The starting design is a 79-residue minibinder that sits against the strands of its target, thymidine kinase from Enterobacterales. All structures and binding outcomes here come from computation, not experiment.

Target: MRQRLFAMINQEHQQQPVHCVLLDESQFLTKAQIEQLCDVVDQLDIPVLCYGLRTDFLGELFIGSQYLLAWADKLVELKTICHCGRKANRVLRLDENGQAMQAGEQVVIGGNESYVSVCRRHYKEAMHALD

Starting design: NNELLYVINPAGYKSKSVSKMIKLYLKEVVELSKEDEKELDEILKNGFKGLPEFFKKLGLGKKGPFIKIDKDGKIKRLQ

In silico complex, binder last:
């Protein structure tokens, strides 16, 4: 089902002026939701800031992140450092025992997983990948 | 880096004013102490790291359109 982000934000804006919209977990946005956020910007003159991850633990782009990468006006990289000191540009999903999960759905509902950012070297080591 | 802040600006706004837009928004929805403003300025200087936590600290999910998308793609206002 397509949520009406535009209607929700517009309603709030009419009641009390909105100067900025902040979204967390933006990787979970659909294409249609990102289109609605663009409408918020274009029709209401309200800037939109989306915070989130680029890729999942298997290195695949989230659908929302694909469209945000393509359509956002600016990208601000957050400085995340691997435990080894290198740039952390991958994410591991850890099970309850702290072990890197090797497979699974991109999105898991109700899981006990945790995520840690690592560099590409340590990602490959943890994923047991020949790559 | 795998963590990004994506910015979508109105056509009439310059990118150099993102920090001003965030401050304008915050001043409309919460009174910032001088200490909070200093913390915000540091976050904005350092690539916006910690911004979601800062907003959560201020309770913004209860006072304005601070939106979370759940794993099913459903929209939730942060309370």
């Amino acid at each position: 089902m397509r949520q009406r982000l535009f209607a929700m934000i517009n309603q709030e804006h009419q009641q009390q002026p909105v100067h900025c919209v902040l979204l967390d977990e933006s990787q979970f946005l659909t294409k249609a939701q990102i289109e609605q956020l663009c409408d918020v910007v274009d029709q209401l003159d309200i800037p939109v800031l989306c915070y989130g991850l680029r890729t999942d633990f298997l290195g695949e782009l989230f659908i929302g992140s694909q469209y945000l990468l393509a359509w956002a006006d600016k990208l601000v990289e957050l400085k995340t450092i691997c435990h080894c000191g290198r740039k952390a540009n991958r994410v591991l999903r850890l099970d309850e025992n702290g072990q890197a999960m090797q497979a699974g759905e991109q999105v898991v509902i109700g899981g006990n997983e945790s995520y840690v950012s690592v560099c590409r070297r340590h990602y490959k080591e943890a994923m047991h990948a020949l790559d | 880096n795998n963590e990004l802040l994506y910015v979508i600006n109105p056509a009439g706004y310059k990118s150099k004013s993102v920090s001003k837009m965030i401050k304008l928004y915050l001043k409309e929805v919460v009174e910032l102490s001088k200490e909070d403003e200093k913390e915000l300025d540091e976050i904005l200087k350092n690539g916006f790291k910690g911004l979601p936590e800062f907003f959560k600290k201020l309770g913004l999910g209860k006072k304005g359109p601070f939106i979370k998308i759940d794993k099913d793609g459903k929209i939730k206002r942060l309370q």

The binder's first strand runs between two target strands, making backbone hydrogen bonds to V48, C50 and G52 on one side and K74, V76 and L78 on the other. Its second strand pairs with target L22 and D24. Every replacement is in the binder, and each design is compared with the baseline, the best one so far.

## Two loop positions

Binder F48 only grazes target V76 and L78, and binder G64 grazes E12. What do F48I and G64V do together?

They are predicted to be advantageous, and both enter the baseline. I48 packs against target L22 and Y51, while V64 just brushes Q16. The new hydrophobic contact may help, though neither replacement is tested alone.

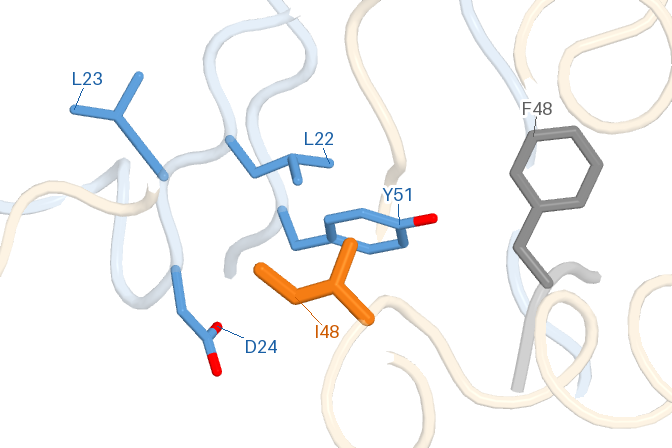
F48I near target L22 and Y51, with the old side chain gray (overlaid on the new pose), the new one orange and the target blue. The close-ups each come from a single predicted structure, whose polar contacts are dashed; the text counts only contacts that most of the models share.

## Helix and second strand

How do E28H and K68R fare, given that binder E28 hydrogen-bonds to target H19 and K68 hardly reaches L22 and D24?

The prediction is essentially unchanged, so the baseline stays. The pose shifts: H28 meets target K74 and V76, and R68 forms a salt bridge with D24, but the binder's N-terminus loses hydrogen bonds to R54 and L78. These changes may cancel.

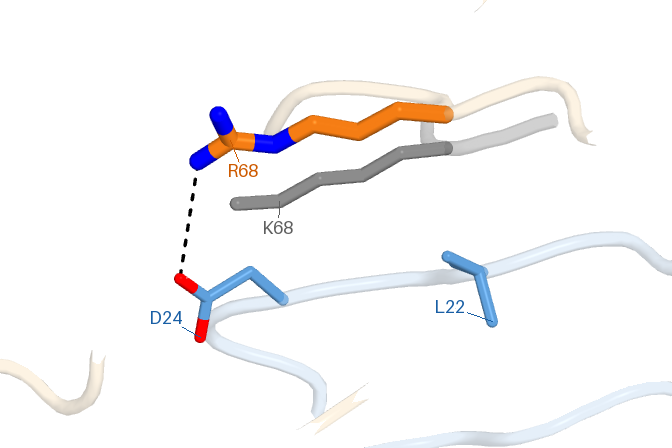
K68R beside target L22 and D24.

## Position 66

Binder F66 rests on target H19, C20 and L22. What happens with F66M?

It is predicted to be tolerated, with no gain to carry forward. Methionine still covers target C20 and L22, suggesting that a flexible hydrophobic chain can stand in for the ring.

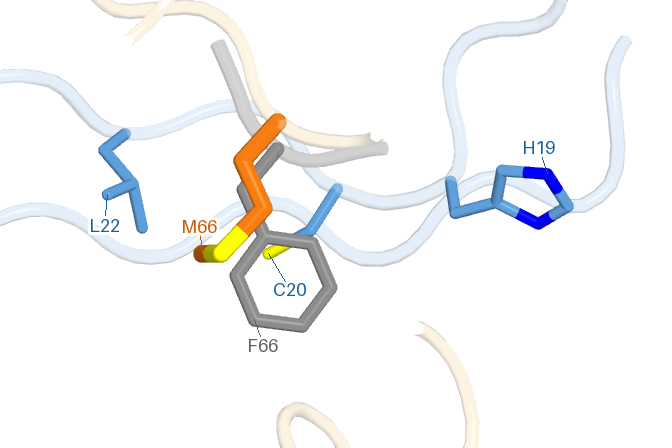
F66M with target H19, C20 and L22.

## Two isoleucines

Binder I8 touches target V41 and A72 and pairs with V48, while binder I48 lies on L22 and Y51. What comes of shortening both, with I8V and I48V?

The predicted effect is neutral, and neither is kept. The pose moves, binder V8 now pairs with target V76 and L78, and position 48 loses steady contact. That rearrangement obscures what either side chain contributes.

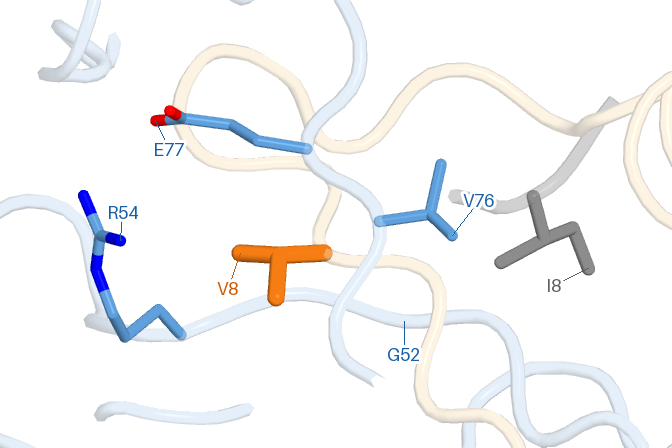
I8V near target R54 and V76, with the old binder overlaid on the new pose.

## Terminus and both strands

Binder N1 hydrogen-bonds to target R54 and L78, binder L5 packs against L49, Y51 and V76, and F66 covers H19, C20 and L22. What do N1A, L5K and F66A do?

The trio is predicted to be damaging, and no reliable pose emerges. Putting a charge among hydrophobic residues and removing a large ring are both plausible causes, but cannot be separated.

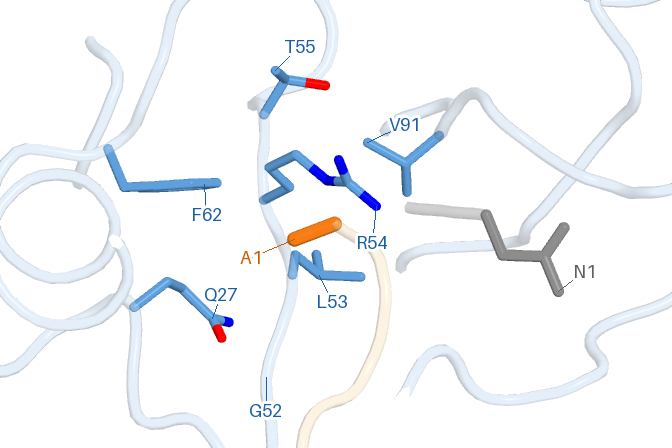
N1A near target R54 and T55, with the variant overlaid on the earlier design's pose.

## Position 77

Binder R77 forms a salt bridge with target E12 and hydrogen-bonds to the backbone of Q16 and P17. How does R77L compare?

It brings a predicted gain and joins the baseline. Leucine makes no lasting target contact, but binder V29 and K63 now engage target H19, and F55 reaches L22. The benefit may be indirect, with neighboring segments settling differently.

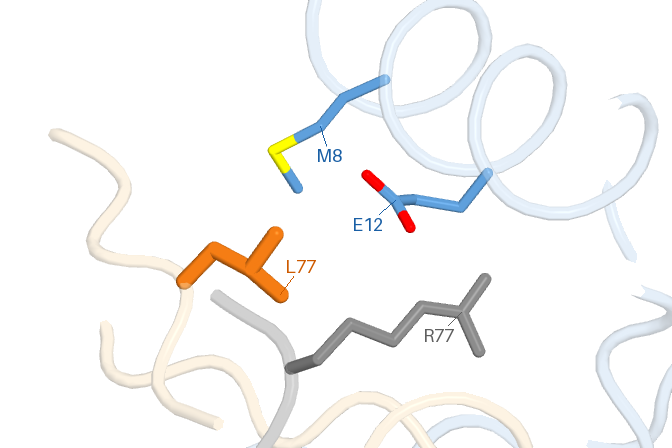
R77L near target M8 and E12, with the old binder overlaid on the new pose.

## Position 63

Binder K63 lies against target H19 and pairs with its backbone. What does reversing the charge with K63D do?

The result is a predicted loss. D63 keeps those contacts and adds a hydrogen bond to target Q16, while binder K71 loses one to V108. The local contacts do not explain the outcome.

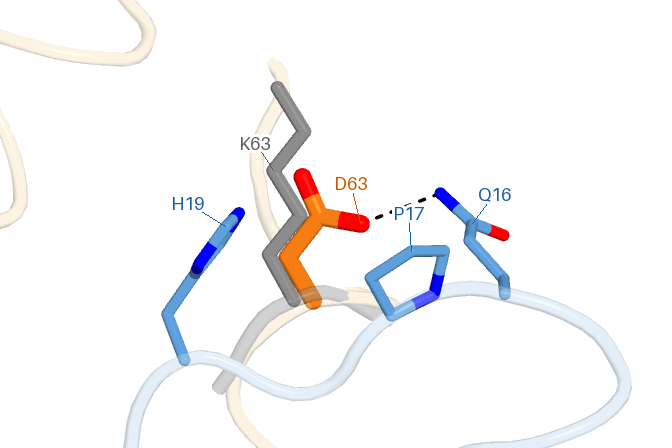
K63D beside target Q16, P17 and H19.

## Positions 2 and 62

Binder N2 hydrogen-bonds to target R54 and T55, whereas K62 only skims Q16 and V18. What follows from N2Y and K62E?

Predicted binding weakens. Y2 reaches target R54, A88, N89 and S117, but its T55 bonds are gone, as are several hydrogen bonds from binder N1. E62 remains peripheral. The bulky ring may disrupt the terminal network.

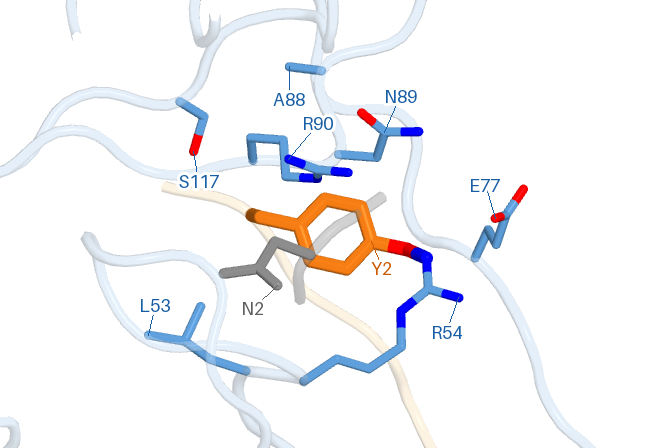
N2Y among target R54, A88, N89 and S117.

## Positions 12, 25 and 69

Binder G12 has no stable contact, Y25 lies on target C20, P47 and L49, and I69 touches L23, F28 and L29. How do G12K, Y25R and I69V fare?

They produce a large predicted gain, and all three enter the baseline. K12 forms a salt bridge with target D45, R25 hydrogen-bonds to the H19 backbone, and V69 retains F28, L29 and backbone pairing with D24. The new polar links plausibly help, but the credit belongs to the set.

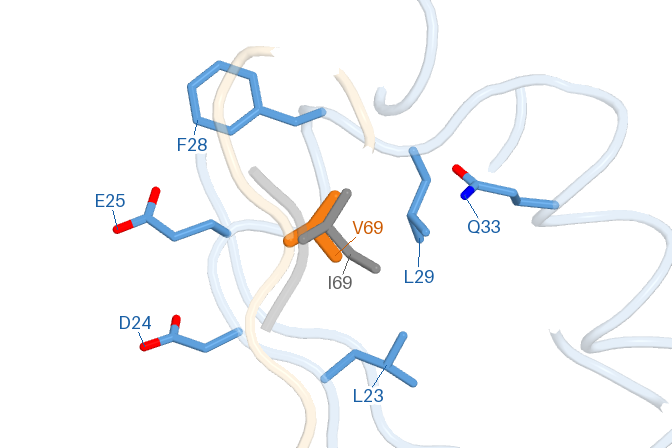
I69V near target D24, F28 and L29.

## Position 6

Binder Y6 nestles among target C50, L68, L69, A72 and L75. What is the effect of Y6I?

This replacement is predicted to be damaging. Isoleucine preserves the backbone pairing but no longer packs against target C50 or L69. The smaller, branched side chain probably fills this hydrophobic pocket less well.

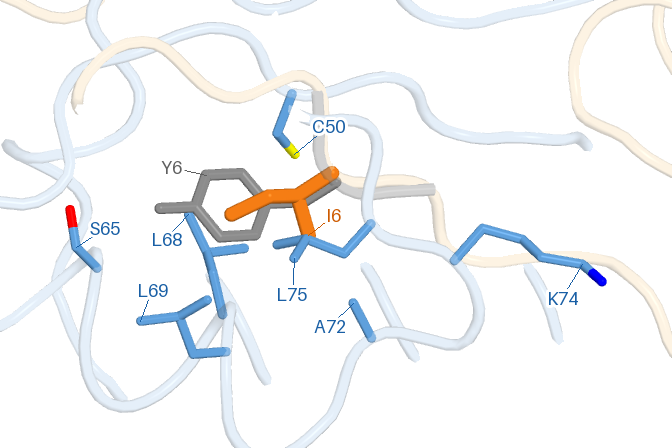
Y6I among target C50, L68, L69 and L75.

## Positions 9, 11 and 63

Binder N9 hydrogen-bonds through its backbone to target D73, A11 has no regular partner, and K63 contacts H19. What do N9R, A11Y and K63D do together?

The combination is predicted to be advantageous and becomes the baseline. R9 adds packing against target P47, despite the like charge of nearby K74. Y11 finds no steady partner, and D63 engages Q16 and H19. Since K63D alone gave a predicted loss, either its companions outweigh it or the changed background suits it better.

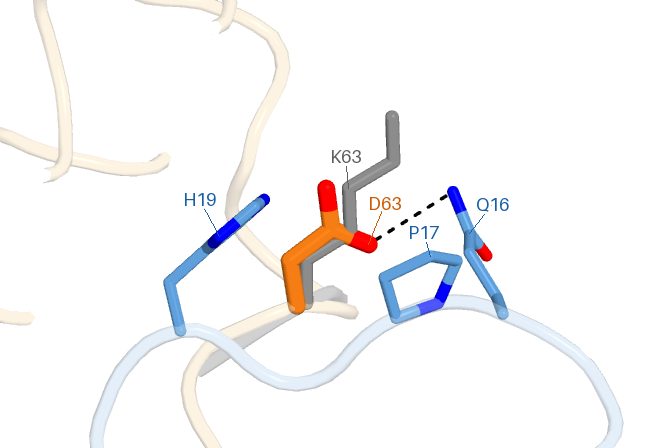
K63D with target Q16, P17 and H19.

## Positions 9 and 66

Binder R9 lies on target P47 close to K74, and F66 now touches L22 and D24. What comes of R9L with F66M?

Together they give a predicted loss. L9 removes the like-charge pairing but leaves target P47 for D73 and K74, while M66 adds Y51. F66M was tolerated earlier, so R9L is the likelier cause, although the baseline has since changed.

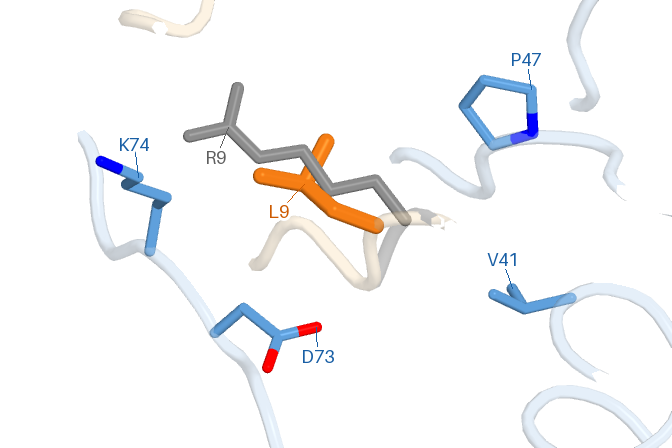
R9L near target P47, D73 and K74.

## Positions 8 and 13

Binder I8 fits against target C38, V41 and A72, while Y13 barely meets P47. How do I8M and Y13M turn out?

The predicted loss is large. M8 packs against target L37 and V48 instead, M13 has no persistent contact, and binder P10 loses V41. Methionine may suit this site poorly, though Y13M could also contribute.

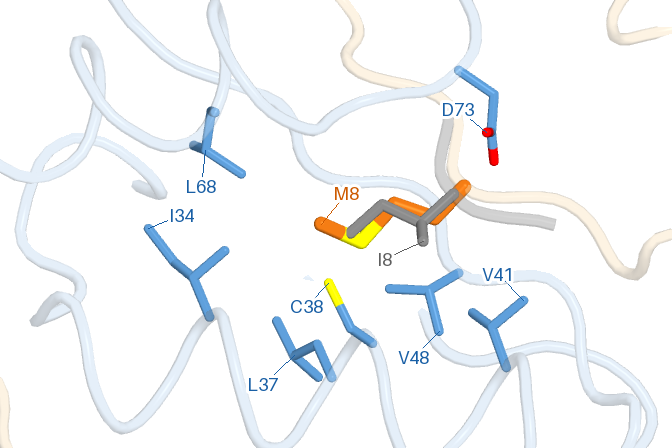
I8M among target L37, C38, V41 and V48.

## Positions 1, 3 and 62

Binder N1 hydrogen-bonds to target R54 and L78, E3 does so to Y51, and K62 grazes E12 and Q16. What do N1G, E3P and K62W change?

All three together are predicted to be tolerated, leaving the baseline in place. G1 bonds through its backbone to target R54, E77 and L78, P3 rests on Y51 and L53, and W62 meets E12. Backbone contacts may be enough at position 1.

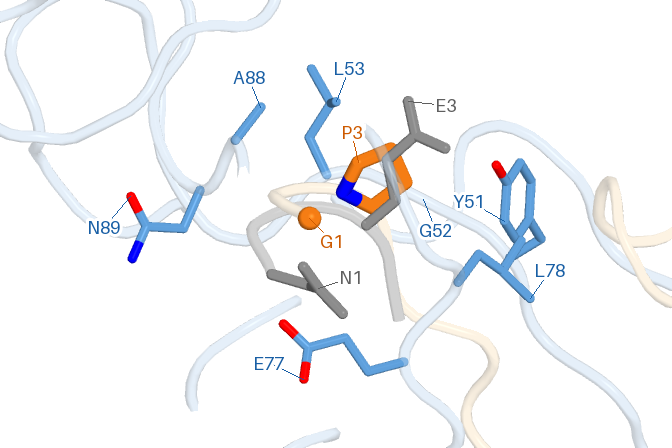
N1G and E3P near target Y51, L53, E77 and L78.

## Around the second strand's end

Binder V69 touches target D24, F28 and L29, K71 contacts F28, V107 and V108, and G73 hydrogen-bonds to Q33. What happens with V69Y, K71F and G73S?

The set is predicted to be damaging. Y69 and S73 make no steady target contacts, and F71 retains only F28. The new side chains may be too bulky for this turn to sit closely.

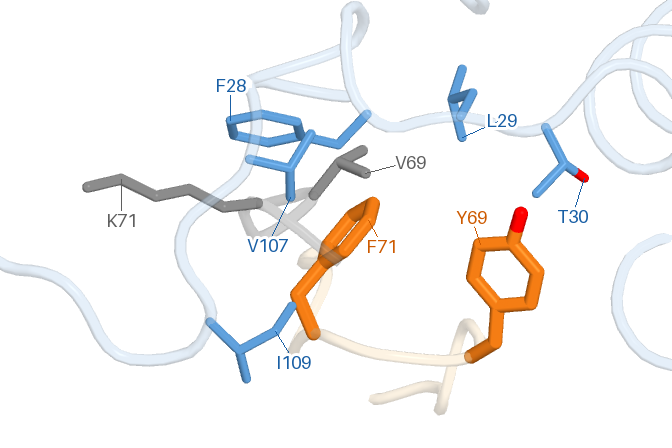
K71F and V69Y near target F28, L29 and V107, with the old binder overlaid on the new pose.

## Three starting residues

Binder R25 bonds to the backbone of target H19 and D45, V64 packs against C20 and L22, and V69 meets D24, F28 and L29. What does reverting them with R25Y, V64G and V69I do?

A large predicted loss follows. Y25 touches target H19 and C20 without those hydrogen bonds, G64 loses contact, and I69 gains L23 but drops the D24 pairing. Binder D63 also leaves H19, so loosening of this whole region is a plausible cause.

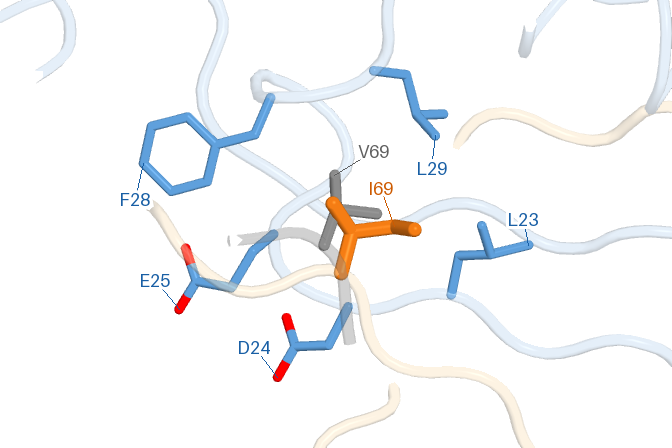
V69I near target L23, D24, F28 and L29.

## Positions 5, 25 and 67

Binder L5 packs against target L49, Y51 and V76, R25 bonds to H19 and D45, and I67 touches M8 and L23. How do L5F, R25M and I67V fare?

Predicted binding holds steady, and none is adopted. F5 keeps target Y51, M25 lies on H19, and V67 keeps L23. Both strands retain their backbone pairing at these positions, which may explain the tolerance. R25's hydrogen bonds appear dispensable in this combination.

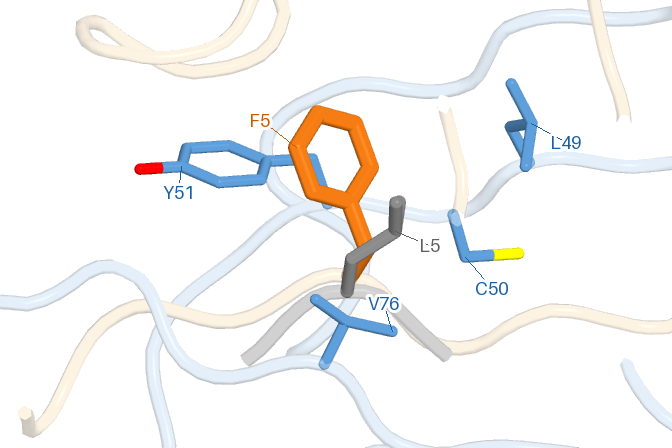
L5F beside target L49, Y51 and V76.

## What this target wants

The best design carries N9R, A11Y, G12K, Y25R, F48I, K63D, G64V, I69V and R77L. It shows a large predicted gain over the start, with a confidently modelled interface.

Final design: NNELLYVIRPYKYKSKSVSKMIKLRLKEVVELSKEDEKELDEILKNGIKGLPEFFKKLGLGKDVPFIKVDKDGKIKLLQ

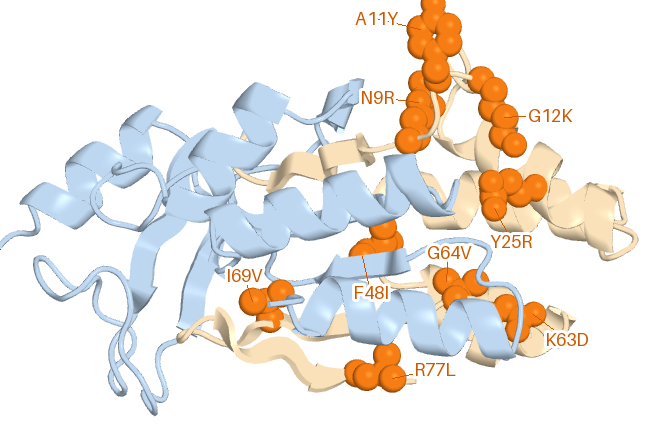
The final complex, with the target pale blue, the binder pale orange and side chains that differ from the start as orange spheres.

The predictions favor backbone pairing along binder positions 4 to 8 and 63 to 69, supported by well-fitted hydrophobic side chains. The clearest preference is tyrosine over isoleucine at position 6, against target C50, L68, L69 and L75. Combined replacements also suggest isoleucine at 8 near target V41, hydrophobic residues at 5, 48, 64, 66 and 67, and compact valine at 69 against target F28 and L29.

At the edges, the favored design has asparagine at 2 bonding to target T55, arginine at 9 and 25 along P47, and lysine at 12 facing D45. Position 77 is predicted to do better with leucine than with its salt-bridging arginine, while aspartate at 63 is favored only in combination.

The predictions argue against sets that put lysine at 5 with alanine at 66, methionine at 8, leucine at 9, or bulky rings at 2, 69 and 71, though none of these is isolated as the cause.